Target, the HicB-like antitoxin domain-containing protein from Pseudomonadota: MKYLIAIDPGTDDTAFGVVVPDLPGCFSAGDTVEEAIDNAHEAAKLWLETVIDDGGTVPSASPFSALQIKDDYKGWIWAVINVDLSDYPTKQSAY

Starting antibody Fv: VH: QVQLVQSGAEVKKPGASVKVSCKAFGYTFTDYLMHWVRQAPGQGLEWVGWIYPDDGYTNYAQKFQGRVTMTRDTSISTAYMELSRLRSDDTAVYYCARNLRWFNAAAIWGQGTMVTVSS VL: DIQMTQSPSSVSASVGDRVTIACRASESISFGLNWYQQRPGKAPQLLIYAASRLHSGVPSRFSGSGSGTDFTLTINSLQPEDFATYYCQQGRGIYITFGGGTKLEIK

Predicted starting complex, target first:
């Protein structure tokens, strides 16, 4: 599953903040862009695994055009993460 | 000025439902997660759930799954929490609290709504 | 669910003292830990987010440290208005978990 991530370049220190717009409450950070992306992948994986464990619905990924119109992300860096959940067992499977 | 104003105190009987409102002022209501957190008398903070007002997406603590519903009305910048099948141990102050923009930390809190459940 | 354990449950200290409160997560939360102050009869207030970042308007005598599973809130030169209960909270997962609280009493 591919999701867009938005990265705040951290103008007040060296930390980069990350939002996953299609996964509400999924945030991460890193001291470098690469670390921030790696941390975003782990945060999104945890987010999605928790939803699957609870029997919830995995959100659809939004197209970039729908996300870029938000002024919130002006000057931010966009990237794509790929979260592979194909091997993740569901809670119902574990019974 | 950023603030959250909650509805007034409620007294309910066991088995009833309660719906608490939280009106947002001074910021773009749809940009921030809204948490609901409760505190029983003399006890600690207990997270009930959050709603993303932009699309209405919700997540509830497992303890409240099936009894809580969080909604919002974006036209009046208001979030709601409804708790059903009330019991005496639901007696608590219920807070709405707005997240930070980019961190899962509740930065702005409402004044709290006391909900008392007694026969 | 990620469980948060605070210690101590209460502490008595004098004005001017240095106080340290600990918070431990049941699994790594990286820097996703926040601290709150709650004065009697009031709503909680955010003190520190992302383990060590002071929220706007918070006095510099408050500091946070730690990462992973072990975190600390430190109050340098305790003031009378710091008499409150302090909560840690993890914000890494989609579920939010608070610690049990630490009541700070001024002797």
């Amino acid at each position: 599953m591919k999701y867009l991530i938005a990265i705040d370049p951290g103008t007040d220190d060296t930390a980069f903040g990350v939002v996953v717009p299609d996964l509400p409450g999924c945030f991460s950070a890193g001291d470098t862009v690469e670390e921030a992306i790696d941390n975003a992948h782990e945060a999104a994986k945890l987010w999605l695994e928790t939803v699957i464990d609870d029997g919830g619905t995995v959100p659809s990924a939004s197209p970039f055009s729908a996300l870029q119109i938000k002024d919130d992300y002006k000057g931010w860096i966009w990237a794509v993460i790929n979260v592979d959940l194909s091997d993740y067992p569901t809670k119902q499977s574990a019974y | 000025q950023v603030q959250l104003v909650q509805s007034g105190a409620e007294v309910k009987k066991p088995g009833a439902s309660v719906k608490v409102s939280c009106k947002a002022f001074g910021y773009t209501f749809t940009d921030y997660l809204m948490h609901w957190v409760r505190q029983a008398p003399g006890q600690g903070l207990e997270w009930v759930g959050w709603i993303y007002p932009d699309d209405g997406y919700t997540n509830y603590a497992q303890k409240f799954q099936g009894r809580v519903t969080m909604t919002r009305d974006t036209s009046i910048s208001t979030a709601y929490m409804e708790l059903s099948r009330l019991r005496s141990d639901d007696t608590a102050v219920y807070y709405c609290a707005r997240n930070l923009r980019w961190f899962n930390a509740a930065a702005i809190w409402g004044q709290g709504t006391m909900v008392t459940v007694s026969s | 669910d990620i469980q948060m354990t605070q210690s101590p449950s209460s502490v008595s200290a004098s004005v001017g003292d240095r106080v340290t409160i600990a918070c431990r997560a049941s699994e790594s939360i990286s820097f996703g830990l926040n601290w709150y102050q709650q004065r009697p009869g009031k709503a909680p207030q955010l003190l520190i987010y992302a383990a060590s970042r002071l929220h706007s308007g918070v006095p510099s005598r408050f500091s946070g440290s730690g990462s992973g599973t072990d975190f600390t809130l430190t109050i340098n030169s305790l003031q009378p208005e710091d008499f409150a209960t302090y909560y840690c909270q993890q914000g890494r997962g989609i579920y939010i978990t608070f610690g049990g609280g630490t009541k700070l009493e001024i002797k």

The target site spans strands bearing Asp8 and Phe27, loops bearing Pro24 and Asp72, and a helical face with Leu46, Trp47, Thr50 and Asp54. Numbering runs sequentially along each chain. All structures and binding effects here are computed predictions, not experimental measurements.

Problem: Heavy-chain Leu33 and Tyr52 both rest on target Pro24. What happens with isoleucine in place of Leu33 and histidine in place of Tyr52?

Solution: The design ranks lower than the start, which remains the running best. No reliable pose emerges, so contacts cannot show which substitution is responsible.

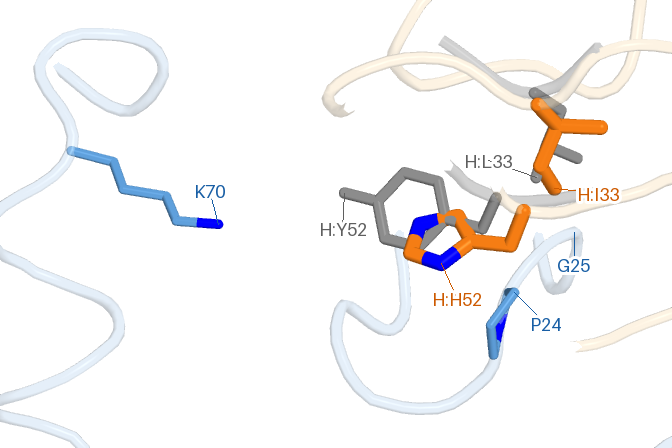
Heavy-chain Leu33 to isoleucine and Tyr52 to histidine near target Pro24, Gly25 and Lys70, with old side chains gray, new ones orange and target residues blue. The close-ups each come from a single predicted structure, whose polar contacts are dashed; some don't hold up in repeat predictions, and the text doesn't count them.

Problem: Heavy-chain Asn59 has no stable contact, and light-chain Ile94 lies against target Trp47 and Thr50. What about methionine in place of Asn59 and leucine in place of Ile94?

Solution: The pair is predicted to improve binding and becomes the running best. Leu94 keeps both partners, while Met59 grazes target Asp54. The pose shifts: heavy-chain Tyr52 reaches target Phe27, and heavy-chain Arg101 loses its salt bridge to target Asp72. The overall fit may explain the gain, but neither substitution can be credited alone.

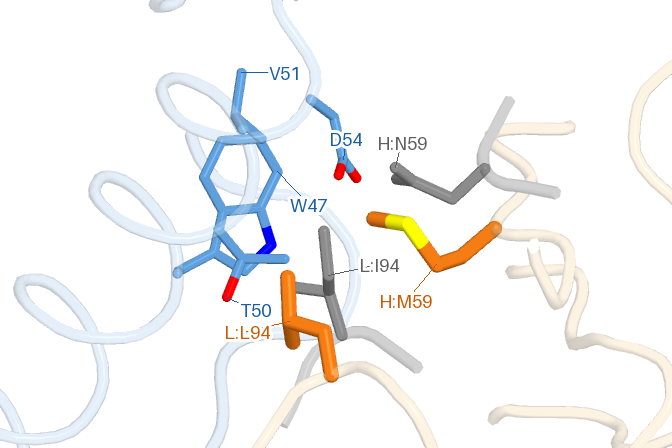
Light-chain Ile94 to leucine and heavy-chain Asn59 to methionine, near target Trp47, Thr50 and Asp54.

Problem: Heavy-chain Leu33 now sits against target Phe27. How does threonine in its place fare?

Solution: It underperforms in silico and is dropped. The pose is uncertain, though a shorter, more polar side chain plausibly covers the aromatic ring less well.

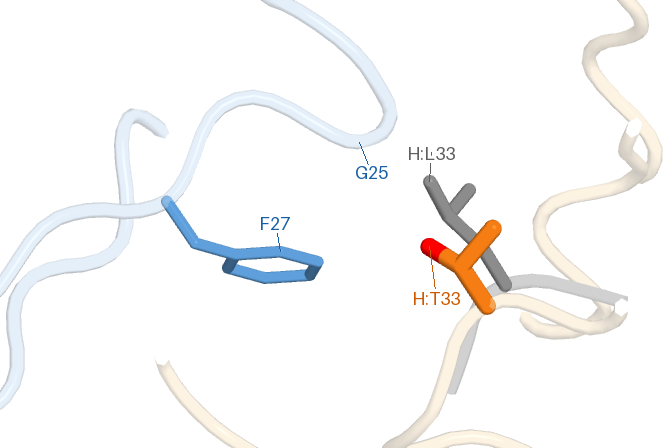
Heavy-chain Leu33 to threonine, near target Gly25 and Phe27.

Problem: Heavy-chain Asp31 only brushes target Phe27. What does serine in its place do?

Solution: This design ranks higher and becomes the running best. Ser31 hydrogen-bonds to target Asp72, whose backbone also gains a bond from heavy-chain Arg101. A neutral hydroxyl probably suits this acidic spot better than another negative charge.

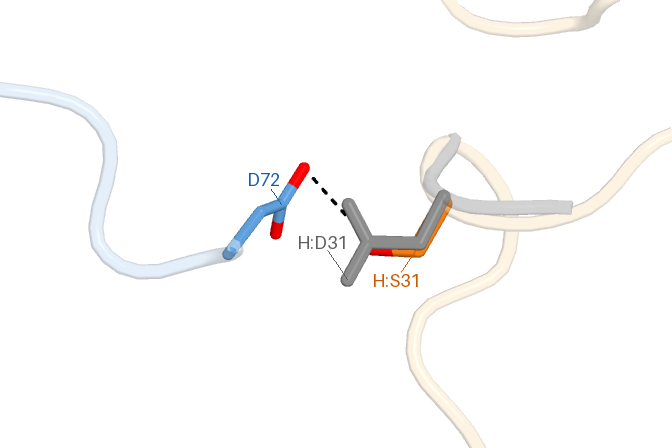
Heavy-chain Asp31 to serine near target Asp72, with the old binder laid onto the new pose.

Problem: Heavy-chain Trp102 covers target Asp8, Gly17 and Ala29, hydrogen-bonding to Asp8, while light-chain Tyr95 touches and hydrogen-bonds to target Asp54. What follows from aspartate in place of Trp102 and lysine in place of Tyr95?

Solution: The pair is predicted to destabilize the complex and is discarded. Lys95 forms a salt bridge with target Asp54, but Asp102, now touching target Trp76, lies near target Asp8. Repulsion and loss of the broad ring likely outweigh the new bridge.

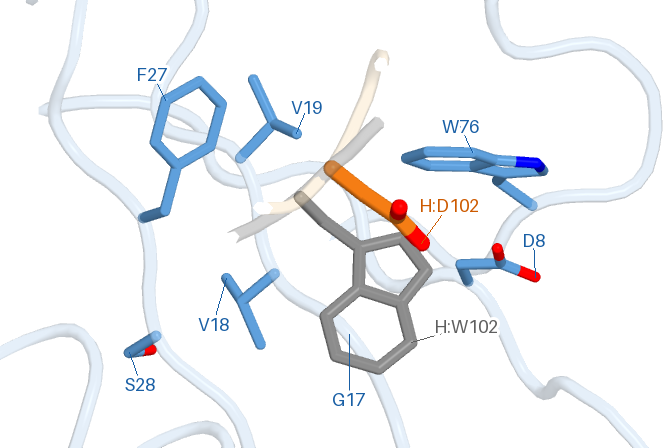
Heavy-chain Trp102 to aspartate, near target Asp8, Gly17 and Trp76.

Problem: Light-chain Gly93 grazes target Leu46. What about tyrosine in its place?

Solution: The ranking hardly moves, so glycine stays. The ring settles against Leu46, showing that an added contact need not bring a predicted gain.

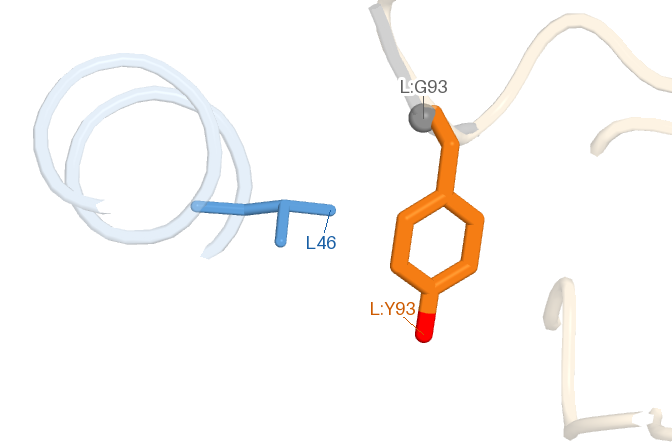
Light-chain Gly93 to tyrosine, beside target Leu46.

Problem: Heavy-chain Ser31 hydrogen-bonds to target Asp72, while light-chain Arg53 touches target Ala15 and forms a salt bridge with target Asp31. What happens with glycine in place of Ser31 and asparagine in place of Arg53?

Solution: The design ranks far lower and is dropped. Neither new residue holds a contact, and heavy-chain Trp102 loses its hydrogen bond to target Asp8. Removing several polar links together is the likely cause.

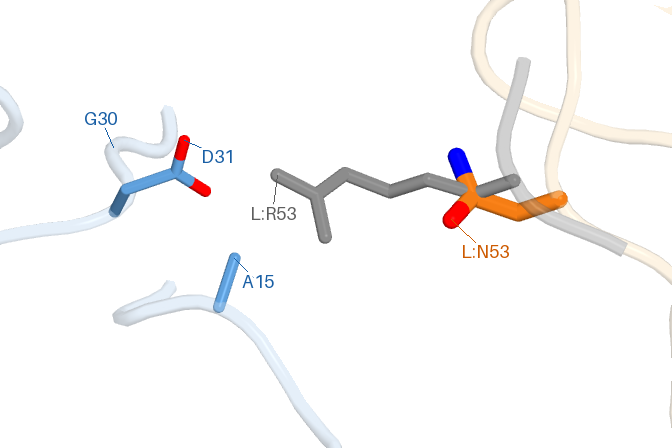
Light-chain Arg53 to asparagine, near target Ala15 and Asp31.

Problem: Heavy-chain Tyr57 lies against target Pro24 and Trp47. How does phenylalanine in its place compare?

Solution: Predicted binding is about the same, and tyrosine stays. Phenylalanine keeps both contacts, suggesting that the hydroxyl adds little.

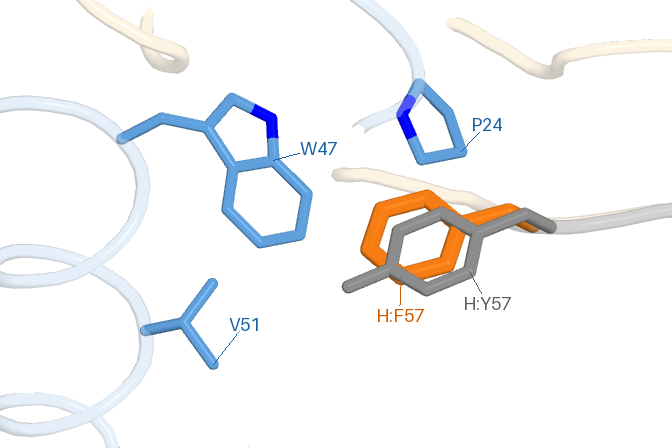
Heavy-chain Tyr57 to phenylalanine, near target Pro24 and Trp47.

Problem: Heavy-chain Phe103, in CDR-H3, makes glancing contact with target Phe27. What does threonine in its place do?

Solution: It outperforms the running best in silico and is carried forward. Thr103 also just skims Phe27, and heavy-chain Trp102 loses its hydrogen bond to target Asp8. The contacts do not explain the gain.

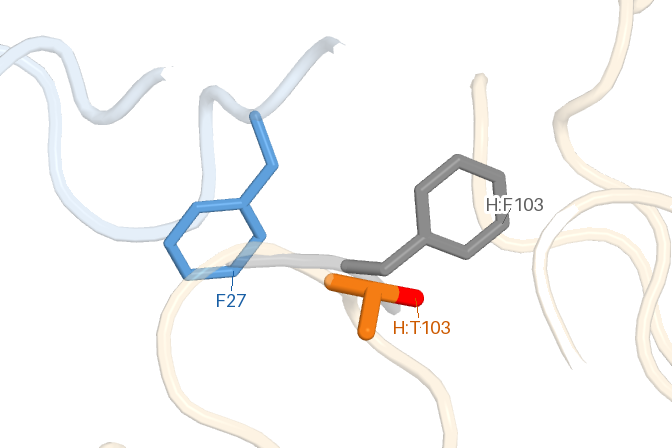
Heavy-chain Phe103 to threonine, beside target Phe27.

Problem: Light-chain Gly32, in CDR-L1, has no lasting target contact. What about serine in its place?

Solution: The design ranks about level and is not kept. Serine finds no partner either, which probably explains the indifference.

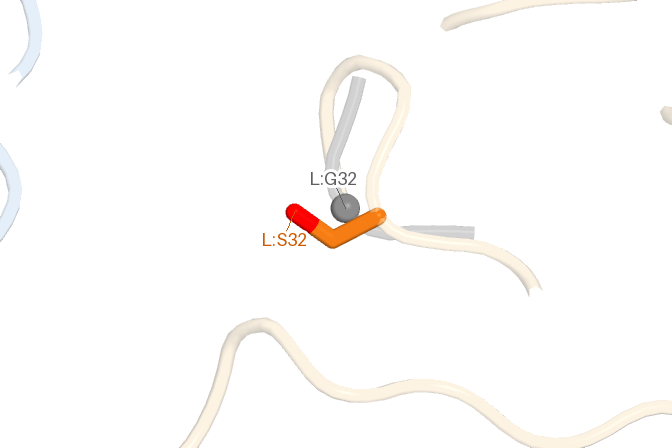
Light-chain Gly32 to serine, with no target residue close enough to draw.

Problem: Heavy-chain Arg101 forms a salt bridge with target Asp8 and leans on target Trp76, while light-chain Ser30 has no regular partner. What follows from lysine in place of Arg101 and asparagine in place of Ser30?

Solution: Little changes in silico, and the running best stands. Lys101 preserves both interactions and Asn30 remains unengaged. Either long, positive side chain apparently serves at 101.

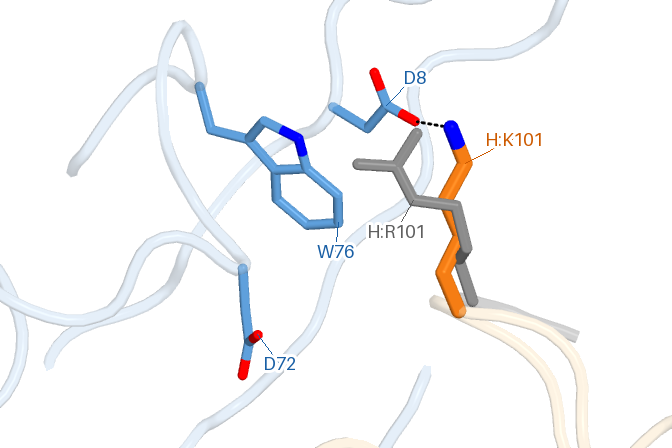
Heavy-chain Arg101 to lysine, near target Asp8 and Trp76.

Problem: Light-chain Arg92 rests on target Leu46. How does leucine in its place fare?

Solution: It is predicted to impair binding, so arginine stays. Leu92 loses Leu46 and only brushes target Phe27. Arginine's reach may matter more here than added hydrophobicity.

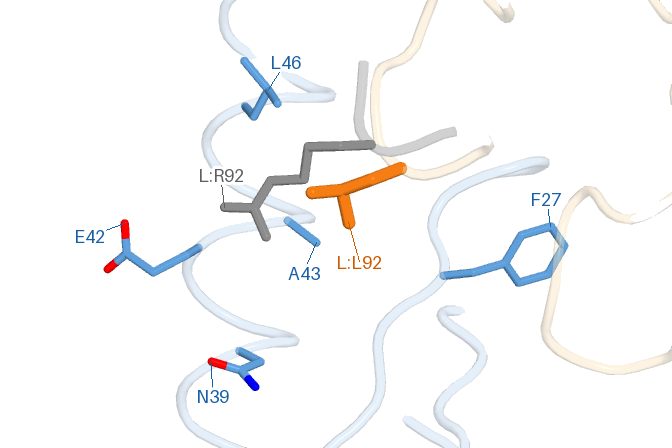
Light-chain Arg92 to leucine, near target Phe27, Glu42 and Leu46.

Problem: Heavy-chain Arg101 still engages target Asp8 and Trp76. What happens with tyrosine in its place?

Solution: The design underperforms badly in silico and is discarded. Tyr101 instead hydrogen-bonds to target Lys70 and lies against target Asp72 and Tyr73. These contacts apparently cannot replace the charge pairing with Asp8 and the packing against Trp76.

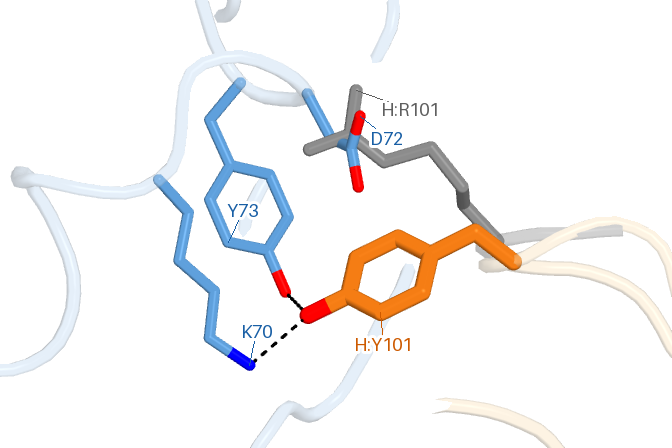
Heavy-chain Arg101 to tyrosine near target Lys70, Asp72 and Tyr73, with the old binder laid onto the new pose.

Problem: Light-chain Leu94 touches target Trp47 and Thr50. What about threonine in its place?

Solution: The ranking is essentially unchanged, and leucine stays. Thr94 retains only Thr50, and light-chain Arg92 leaves target Leu46. This edge seems tolerant, so losing Leu46 may not fully explain the earlier result with light-chain Leu92.

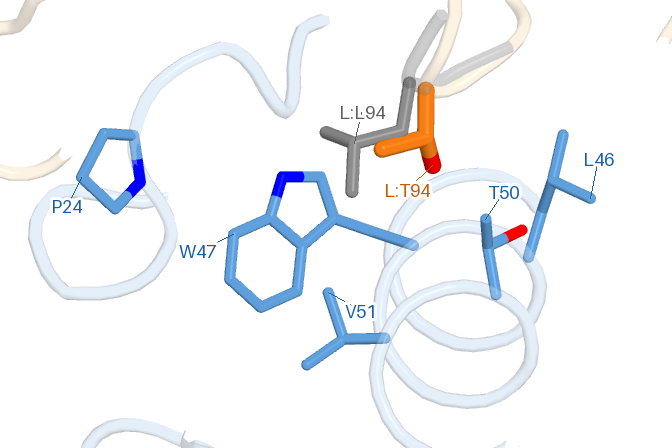
Light-chain Leu94 to threonine, near target Leu46, Trp47 and Thr50.

Problem: Heavy-chain Tyr57 meets target Pro24 and Trp47, and light-chain Leu94 meets target Trp47 and Thr50. What follows from glutamate in place of Tyr57 and arginine in place of Leu94?

Solution: Together they are predicted to destabilize the complex, and neither is kept. Arg94 contacts target Trp47, Thr50 and Val51, hydrogen-bonds to Thr50 and forms a salt bridge with target Asp54. However, Glu57 scarcely reaches the ring's former partners, and heavy-chain Leu33 loses target Phe27. Lost hydrophobic packing probably outweighs the polar gains.

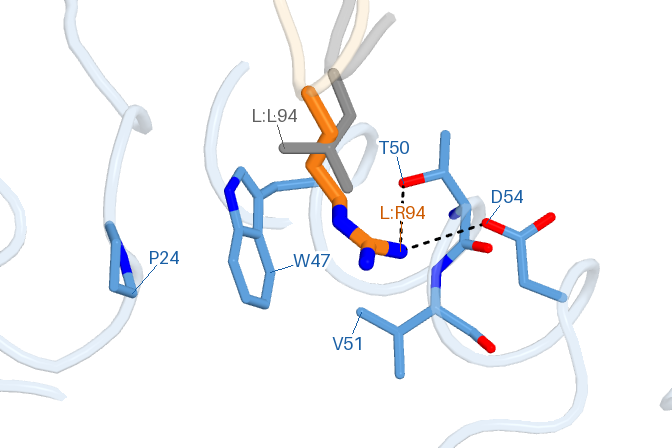
Light-chain Leu94 to arginine, near target Trp47, Thr50, Val51 and Asp54.

Problem: Heavy-chain Asn104 hydrogen-bonds to the target Gly25 backbone and touches target Phe27, while light-chain Arg53 engages target Ala15 and Asp31. What about valine in place of Asn104 and methionine in place of Arg53?

Solution: Predicted binding holds roughly steady, and the running best stands. Val104 keeps only Phe27, Met53 has no stable contact, and heavy-chain Leu33 gains target Gly25. The lost hydrogen bond and salt bridge seem dispensable here, unless the new packing compensates.

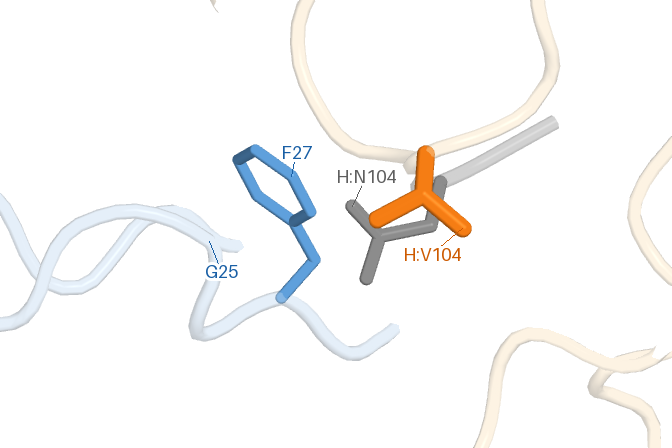
Heavy-chain Asn104 to valine, near target Gly25 and Phe27.

Problem: Heavy-chain Trp102 covers target Asp8, Ala15, Gly17 and Ala29, and heavy-chain Asn104 engages target Gly25 and Phe27. What happens with aspartate in place of Trp102 and tyrosine in place of Asn104?

Solution: The pair is predicted to impair binding severely and is dropped. Tyr104 keeps the backbone bond and lies against both partners, whereas Asp102 loses the ring's packing and sits near the negative charge of target Asp8. Aspartate is the likelier culprit, although it is never tested alone.

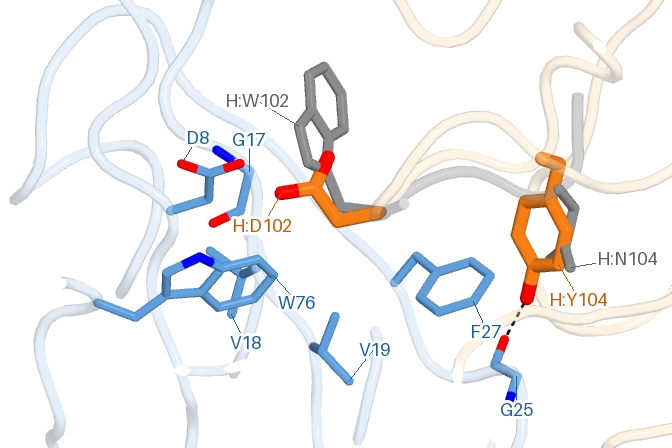
Heavy-chain Trp102 to aspartate and Asn104 to tyrosine, near target Asp8, Gly17, Gly25 and Phe27.

The overall best design ranks far higher than the start and has a confidently predicted interface. It carries heavy-chain Ser31, Met59 and Thr103 with light-chain Leu94: VH: QVQLVQSGAEVKKPGASVKVSCKAFGYTFTSYLMHWVRQAPGQGLEWVGWIYPDDGYTMYAQKFQGRVTMTRDTSISTAYMELSRLRSDDTAVYYCARNLRWTNAAAIWGQGTMVTVSS VL: DIQMTQSPSSVSASVGDRVTIACRASESISFGLNWYQQRPGKAPQLLIYAASRLHSGVPSRFSGSGSGTDFTLTINSLQPEDFATYYCQQGRGLYITFGGGTKLEIK

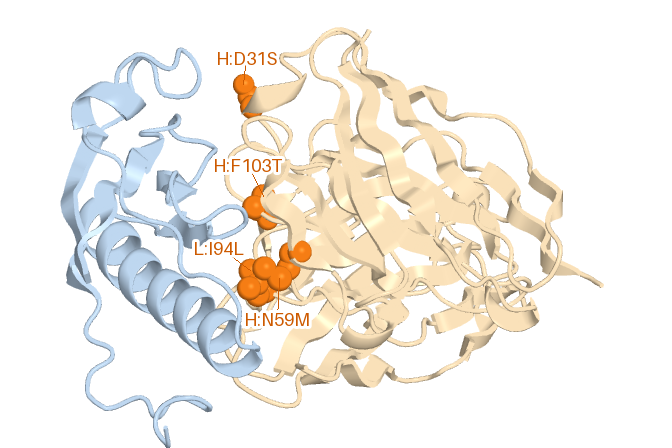
The whole final complex, with the target pale blue, the binder pale orange and side chains that differ from the start as orange spheres.

The predictions favor a CDR-H3 with a long, positive side chain at heavy-chain 101 to pair with target Asp8, and tryptophan at heavy-chain 102 to cover the small target residues Gly17 and Ala29. Around target Pro24, Phe27 and Trp47, they favor keeping heavy-chain Leu33 and an aromatic ring at heavy-chain 57. Near target Asp72, they prefer a small, neutral hydrogen-bond donor at heavy-chain 31. Threonine is preferred to phenylalanine at heavy-chain 103, for unclear reasons.

Light-chain Arg92, Leu94 and Tyr95 line the target helix in the model, with position 94 also accepting threonine. The predictions argue against leucine at light-chain 92, tyrosine at heavy-chain 101, and removing the polar contacts of heavy-chain 31 and light-chain 53 together. Paired substitutions also suggest avoiding acidic residues in place of the rings at heavy-chain 57 and 102.